The target is a bacterial guanylate kinase.

Target sequence: MGKIITLSGPSGVGKTTLFYLIETKLKQEKIKLIPRYTNRPIRKGEQEGFEYHFVTHDGLLQKVLENDFIHFEKWGDYYSAIEKNILDETIKSDYDGIVLASIFGTNRLQATYHDKIVPIYMWSGRYQSLHNRECLSPFCEEIIELKSRIRKKLVDDGFSEFEKETLANEEFLEKRMIDNYLDIAAVYGKLMSGDKYYILENLHKKESDTANNFLEYINELRKR

Starting minibinder: MKEFFKKVLERILELVEETDDLEDIKVNLPDDYAPAIYNAMLIFGFDEDEAEEFMKDFKKKLEESKSKEEAKEVFKERLEKIKKN

Modelled complex:
């Protein structure tokens, strides 16, 4: 009955676009998005309570004192946390839940909830490239595409003149790709060990196909 | 390629140094990060012998650590070993 779908994938892969494309269908299909808590500032185009609850650092600490969080992550200067009670409630319900989680967050949820966790990894290239480490080097087409998406997102979000200097700064892109490589190396290890992650391809300009494939996979899971 | 990988290692050390929970440093971070480092080494062109040498006794040394500082030094020592190769 209630399953928790963890949606993982590198920064820039298109997770936000997916959620907006499927938002209406989620309500129709008894699937709910479970927002994470974060003290990262909200960005242009983000909606409070959709992917995240945006709180202050002190607000996050207060919720730690009041609520059981099952998992915390720190990326750069910010935390992200998954609330335990909403997972427990969802598992007991007729609803499935979707939560953004890293490969590491998925591991922690699986340790507690076992087969109630359905791991999905969103990827900017073909499924096979994640099974071939030669396709994962910094010079490979899939990695270059991911970098391109990160740059485009920064431009499309309407950055100031100061932010234009930051966009031209290789250090910013490099920091994002450093974190992405931790994620990519982790999923590669999972796949080589035979762990079952569904790889959701999000190829360039194929976002509608990605959305349809995601919903089809969830519907197939429900028939089991 | 190896120069970018060294930056990935430096990022991992930053994450470890910012962690205040000894159990995380000794158990959860090694369970997560050691396999990730191993596979990142393979992605960035290290051979399996090099990656296995990095992994040798890593978790055991962390389990033997008695303080956050000792555990963080185990991470640092291992990452510096890779940087020399």

Every structure and every effect on binding described here is inferred by computation, and none has been observed experimentally.

The first mutant gives the binder isoleucine in place of Arg11, glutamine in place of Asp32 and arginine in place of Asn39. Together they are predicted to be harmless, and the starting design remains the running best. Salt bridges to the target's Asp179 and Arg108 disappear, along with a hydrogen bond to Asn107 and packing against Tyr188. The binder shifts and its Phe5 meets the target's Pro138 and Tyr181, which may compensate.

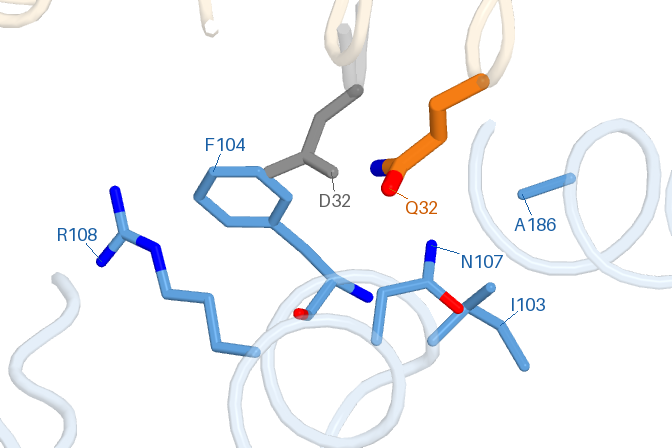
Glutamine in place of Asp32 near the target's Phe104, Asn107 and Arg108, with the old side chain gray, the new one orange and target residues blue. Each close-up shows one of several predicted models, with close polar atoms joined by dashes; the description keeps to bonds found in a majority of the models.

With tyrosine in place of Asn28, arginine in place of Ala36 and valine in place of Leu42, computed binding goes down sharply. No reliable binding arrangement emerges. Ala36 lies close to the target's Phe104, Leu182, Ala185 and Ala186, an unpromising spot for a long, charged side chain, but the three replacements cannot be judged separately.

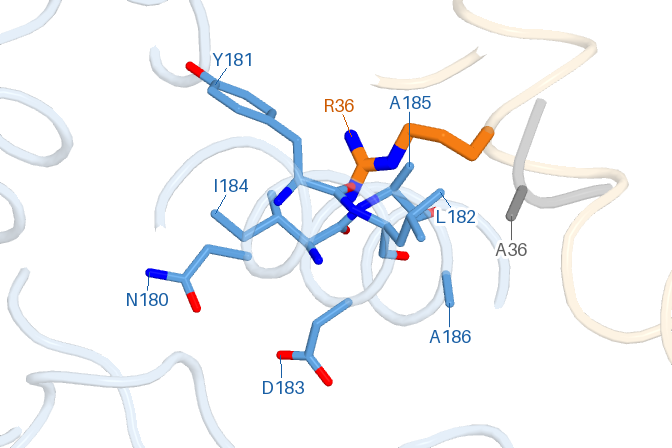
Arginine in place of Ala36, overlaid on the earlier pose beside the target's Leu182, Ala185 and Ala186.

Methionine in place of Phe4, in the binder's first helix, is predicted to be tolerated, with no gain. The ring rests against the target's Glu174, Met177, Ile178 and Tyr181, whereas methionine touches the loop residue Pro138. One hydrophobic contact can apparently stand in for another here.

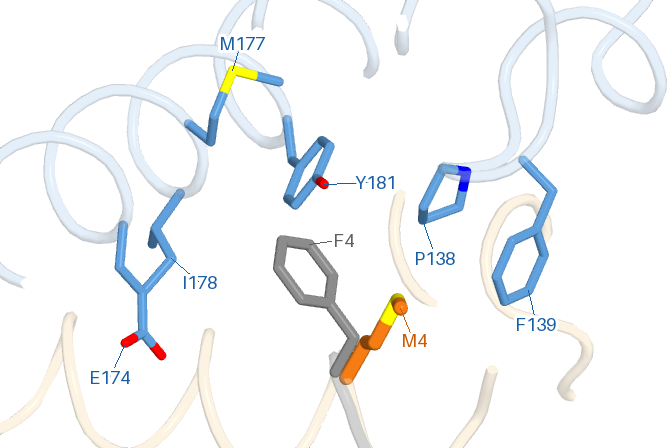
Methionine in place of Phe4, with the target's Pro138, Met177, Ile178 and Tyr181.

Glutamate in place of Lys7 makes a poorer predicted binder. Both side chains lie against the target's Ile178, but only lysine forms a salt bridge with Glu174. Turning that attraction into a pairing of like charges is the likely cost.

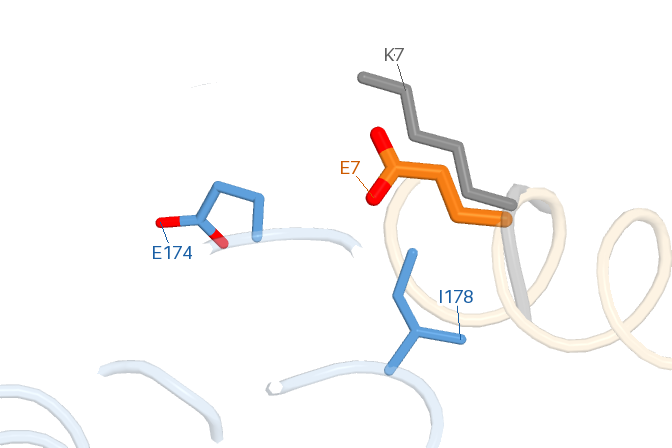
Glutamate in place of Lys7, with the target's Glu174 and Ile178.

Tryptophan in place of Tyr33, in the second helix, leaves computed binding about level. Either aromatic ring meets the target's Phe104, and the larger one finds no additional partner.

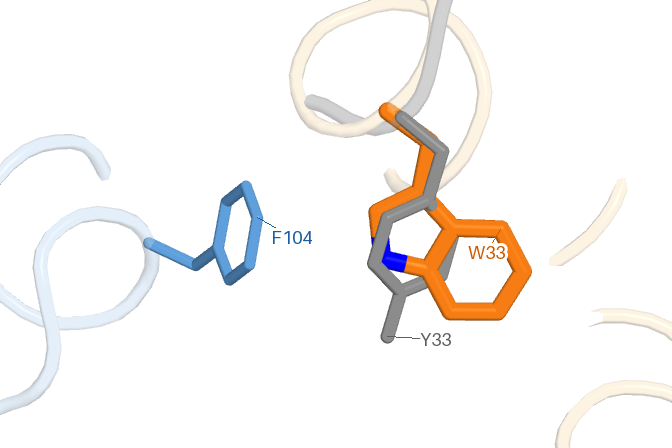
Tryptophan in place of Tyr33, with the target's Phe104.

Glutamate in place of Ala36 is predicted to be very damaging. Where alanine only grazes a nonpolar patch, glutamate presses against the target's Ala186 and makes no salt bridge. Burying an unpaired charge there is probably costly.

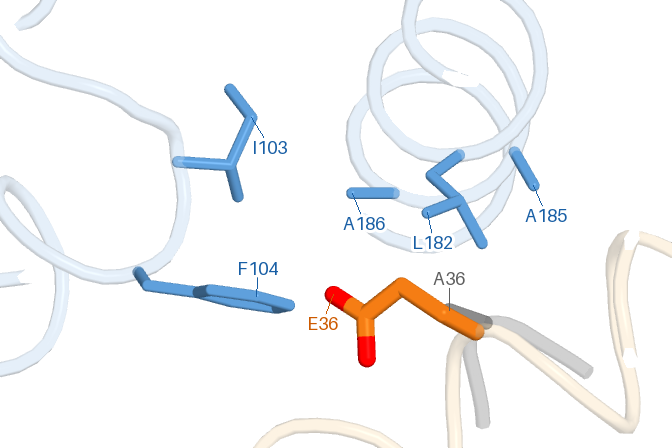
Glutamate in place of Ala36, with the target's Phe104, Leu182, Ala185 and Ala186.

Valine in place of Ala36 scores about even with the running best. The binder shifts, and valine nestles against the target's Tyr181, Leu182 and Ala185. A compact hydrophobic group seems to suit this patch, though the closer packing brings no net gain.

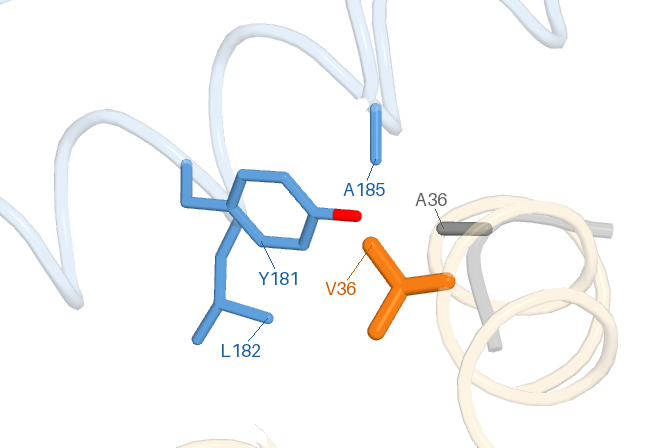
Valine in place of Ala36 by the target's Tyr181, Leu182 and Ala185, with the old binder overlaid on the new pose.

Leucine in place of Arg11 is predicted to be harmful. It keeps the contact with the target's Ile178 but cannot pair with Asp179. That salt bridge probably matters, although the first mutant lost it without penalty amid other replacements and a shifted pose.

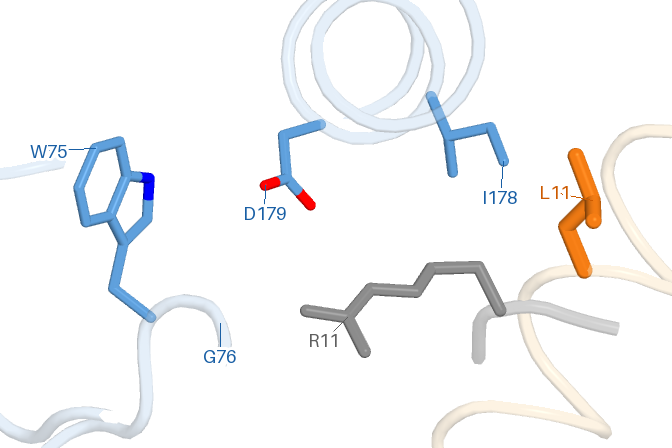
Leucine in place of Arg11, with the target's Ile178 and Asp179.

A mutant with phenylalanine in place of Met1, tyrosine in place of Phe4 and arginine in place of Lys7 scores below the running best. Position 1 still covers the target's loop from Ser137 to Phe139, and Arg7 preserves the bridge to Glu174. Tyr4 keeps Tyr181 but trades its other partners for Pro138, while the binder's Val8 leaves Ile178. Similar movements occur in tolerated mutants, so the contacts offer no clear explanation.

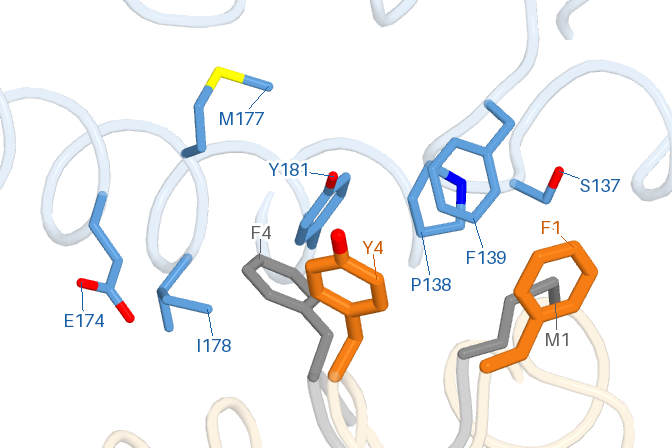
Tyrosine in place of Phe4 and phenylalanine in place of Met1, with the target's Pro138, Phe139 and Tyr181.

Asparagine in place of Asp32 is predicted to be harmless. The neutral amide keeps the contact with the target's Phe104 and the hydrogen bond to Asn107, but gives up the salt bridge to Arg108. The pose shifts, and the charge appears dispensable.

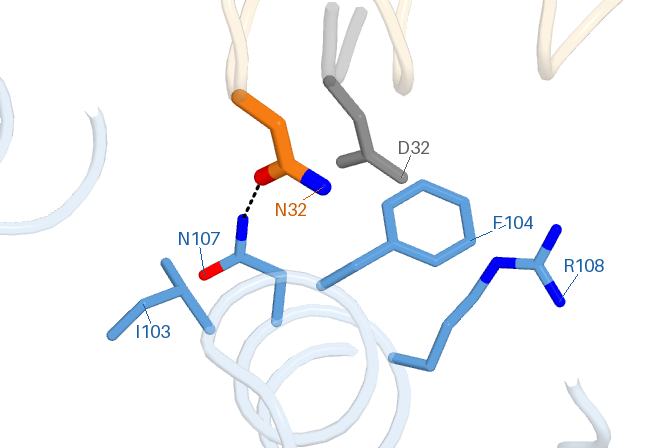
Asparagine in place of Asp32, with the target's Phe104, Asn107 and Arg108.

Computed binding goes down with threonine in place of Arg11. Like leucine, it touches the target's Ile178 and loses the bridge to Asp179, suggesting that a short polar group cannot substitute for arginine's reach and charge.

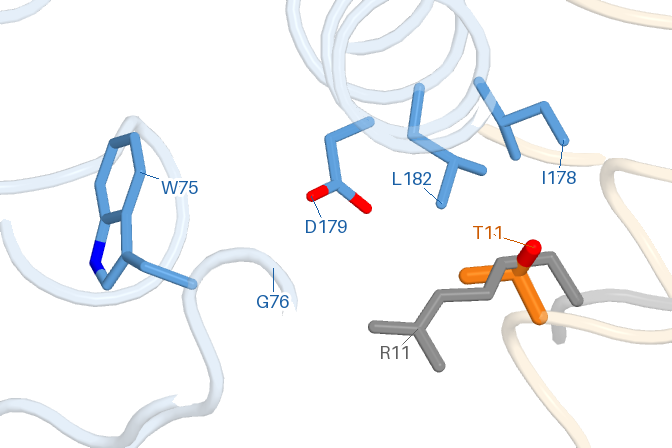
Threonine in place of Arg11, with the target's Ile178, Asp179 and Leu182.

Glycine in place of Arg11 also gives a poorer predicted binder. The salt bridge is gone and hardly any contact with the target's Ile178 remains. Glycine may loosen the helix too, but the loss shared by all three single replacements is the pairing with Asp179.

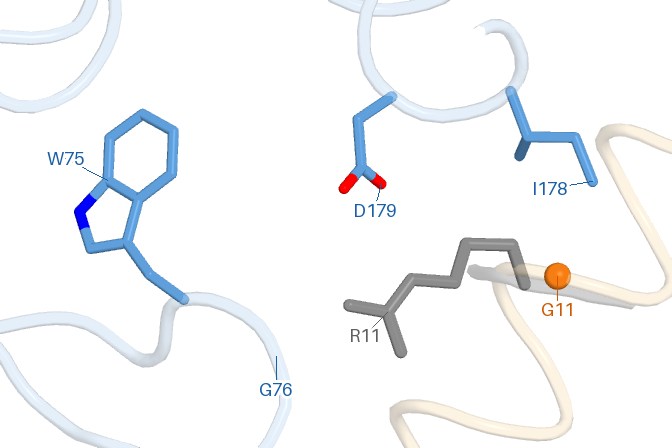
Glycine in place of Arg11, with the target's Ile178 and Asp179.

Tyrosine in place of Ala36 is predicted to be highly damaging. The ring reaches the target's Phe104 and Ala186 and hydrogen-bonds to Asn107, while the binder's Asp32 loses its own bond to that residue. Taken with glutamate and valine, this suggests a site with room only for something small and nonpolar.

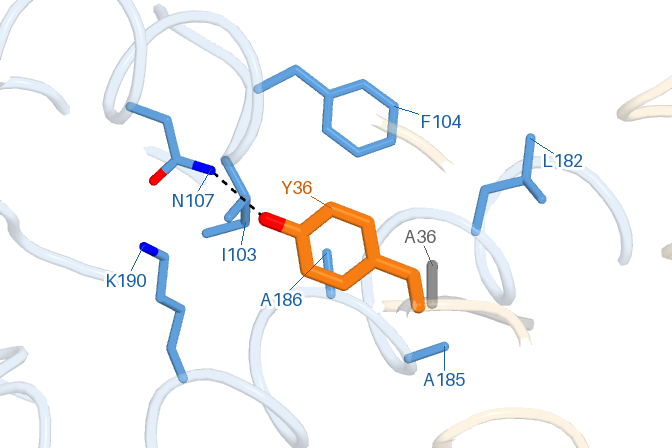
Tyrosine in place of Ala36, with the target's Phe104, Asn107 and Ala186.

Methionine in place of Asn28 is predicted to be helpful, and this mutant becomes the running best. Asn28 touches the target's Arg108 and shares a backbone hydrogen bond with it, whereas methionine has no consistent partner in this model. The contacts do not explain the gain, though methionine's greater liking for helices might steady the second helix.

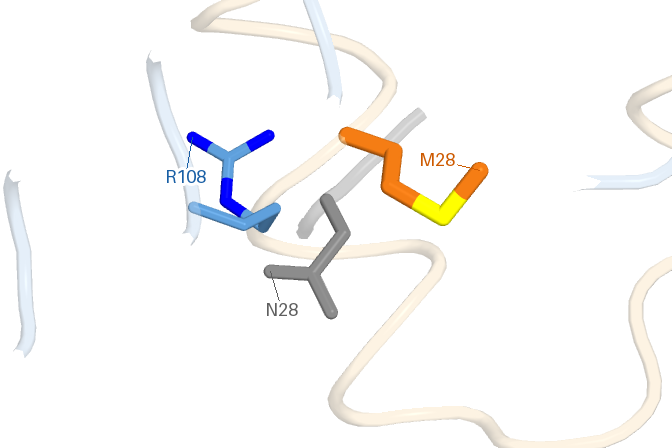
Methionine in place of Asn28, with the target's Arg108.

On the Met28 background, glutamine in place of Pro35 sends computed binding far down, and it is not kept. Neither residue holds a contact with the target. Proline may help shape the second helix, but the cause is unclear.

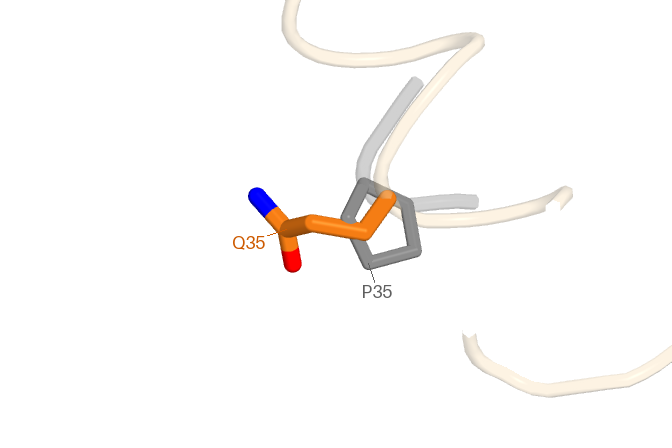
Glutamine in place of Pro35, with no target residue near enough to draw.

Glutamate in place of Asp24 scores above the running best and is carried forward with Met28. Neither acid makes a lasting target contact at this stage, so the interface supplies no direct reason. Glutamate keeps the charge while reaching farther and generally fitting helices better.

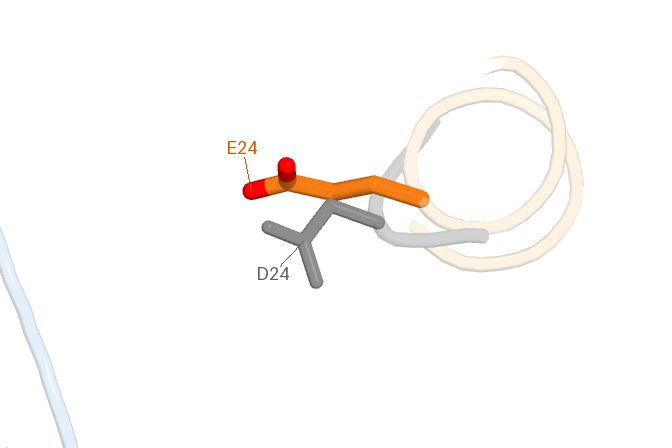
Glutamate in place of Asp24, with no target residue in range.

Next come lysine in place of Leu15, glutamine in place of Pro35 and glutamine in place of Ile43. The combination is predicted to be advantageous, and all three join the running best. The binder shifts, and Gln35 now lies against the target's Ala185, Tyr188 and Gly189, while position 43 lets go of Leu136, Ala185 and Tyr188. Position 15 moves from brushing Leu182 to brushing Lys74 and Asp179, and the binder's Phe5 and Val8 gain Tyr181. Since Gln35 fared so badly alone, its effect seems to depend on the accompanying replacements, and no single one can take the credit.

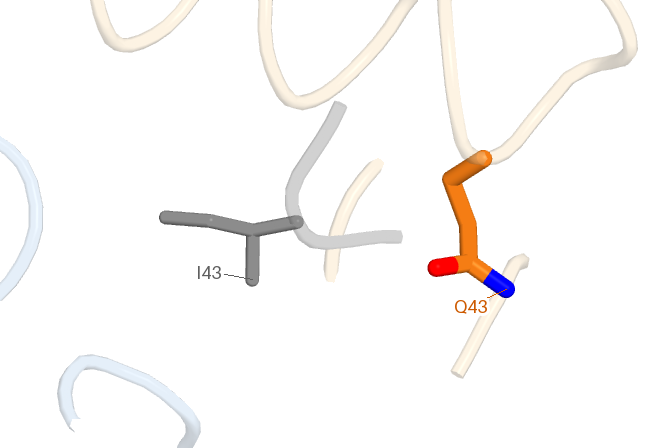
Glutamine in place of Ile43, with the old binder overlaid on the new pose and no target residue close enough to show.

Phenylalanine in place of Val8, threonine in place of Gln35 and tryptophan in place of Leu42 make a poorer predicted binder than the running best. Phe8 adds the target's Ile178 and Leu182 to Tyr181, and the binder's Lys15 gains a bridge to Asp179. However, the shorter Thr35 loses Tyr188, the binder's Lys7 leaves Ile178, and Trp42, like leucine, only skims Arg133. Those losses may outweigh the additions, but the responsible replacement is unknown.

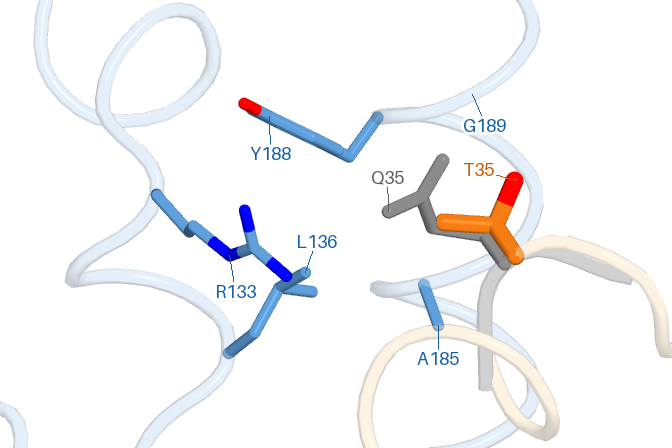
Threonine in place of Gln35, with the target's Ala185, Tyr188 and Gly189.

The best design overall therefore carries Lys15, Glu24, Met28, Gln35 and Gln43. It is a far better predicted binder than the start, with a confidently modelled interface.

Final sequence: MKEFFKKVLERILEKVEETDDLEEIKVMLPDDYAQAIYNAMLQFGFDEDEAEEFMKDFKKKLEESKSKEEAKEVFKERLEKIKKN

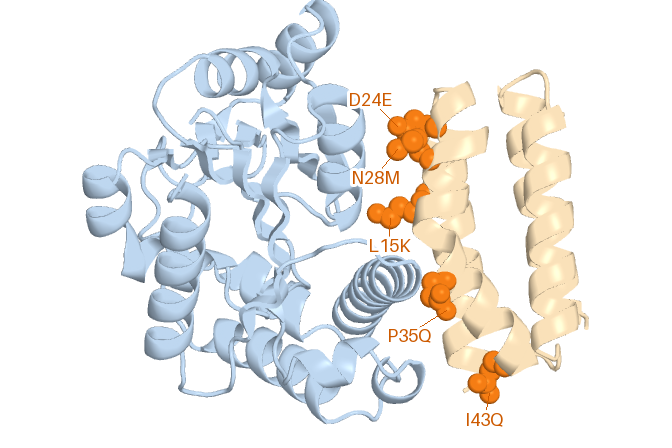
The final complex, with the target pale blue, the binder pale orange and side chains that differ from the start as orange spheres.

For this target, the predictions favor a hydrophobic face bordered by complementary charges. The binder's Met1, Phe4, Phe5, Val8 and Ile12 together cover the target's Pro138, Phe139, Tyr181 and Leu182. Long positive side chains at 7 and 11 lie along the target's Ile178 and pair with Glu174 and Asp179, while the binder's Glu18 pairs with Lys74.

On the second helix, they favor an aromatic ring at 33 against the target's Phe104 and a small nonpolar residue at 36. Position 32 accepts aspartate or asparagine. In the final model, the binder's Glu24 and Asp32 both form salt bridges with the target's Arg108, and Met28 rests against it. The binder's Asn39 hydrogen-bonds to Tyr181, and Gln35 meets Ala185, Tyr188 and Gly189. The predictions argue against an acid at 7, losing Arg11 on its own, charge or bulk at 36, and introducing Gln35 without the accompanying Lys15 and Gln43.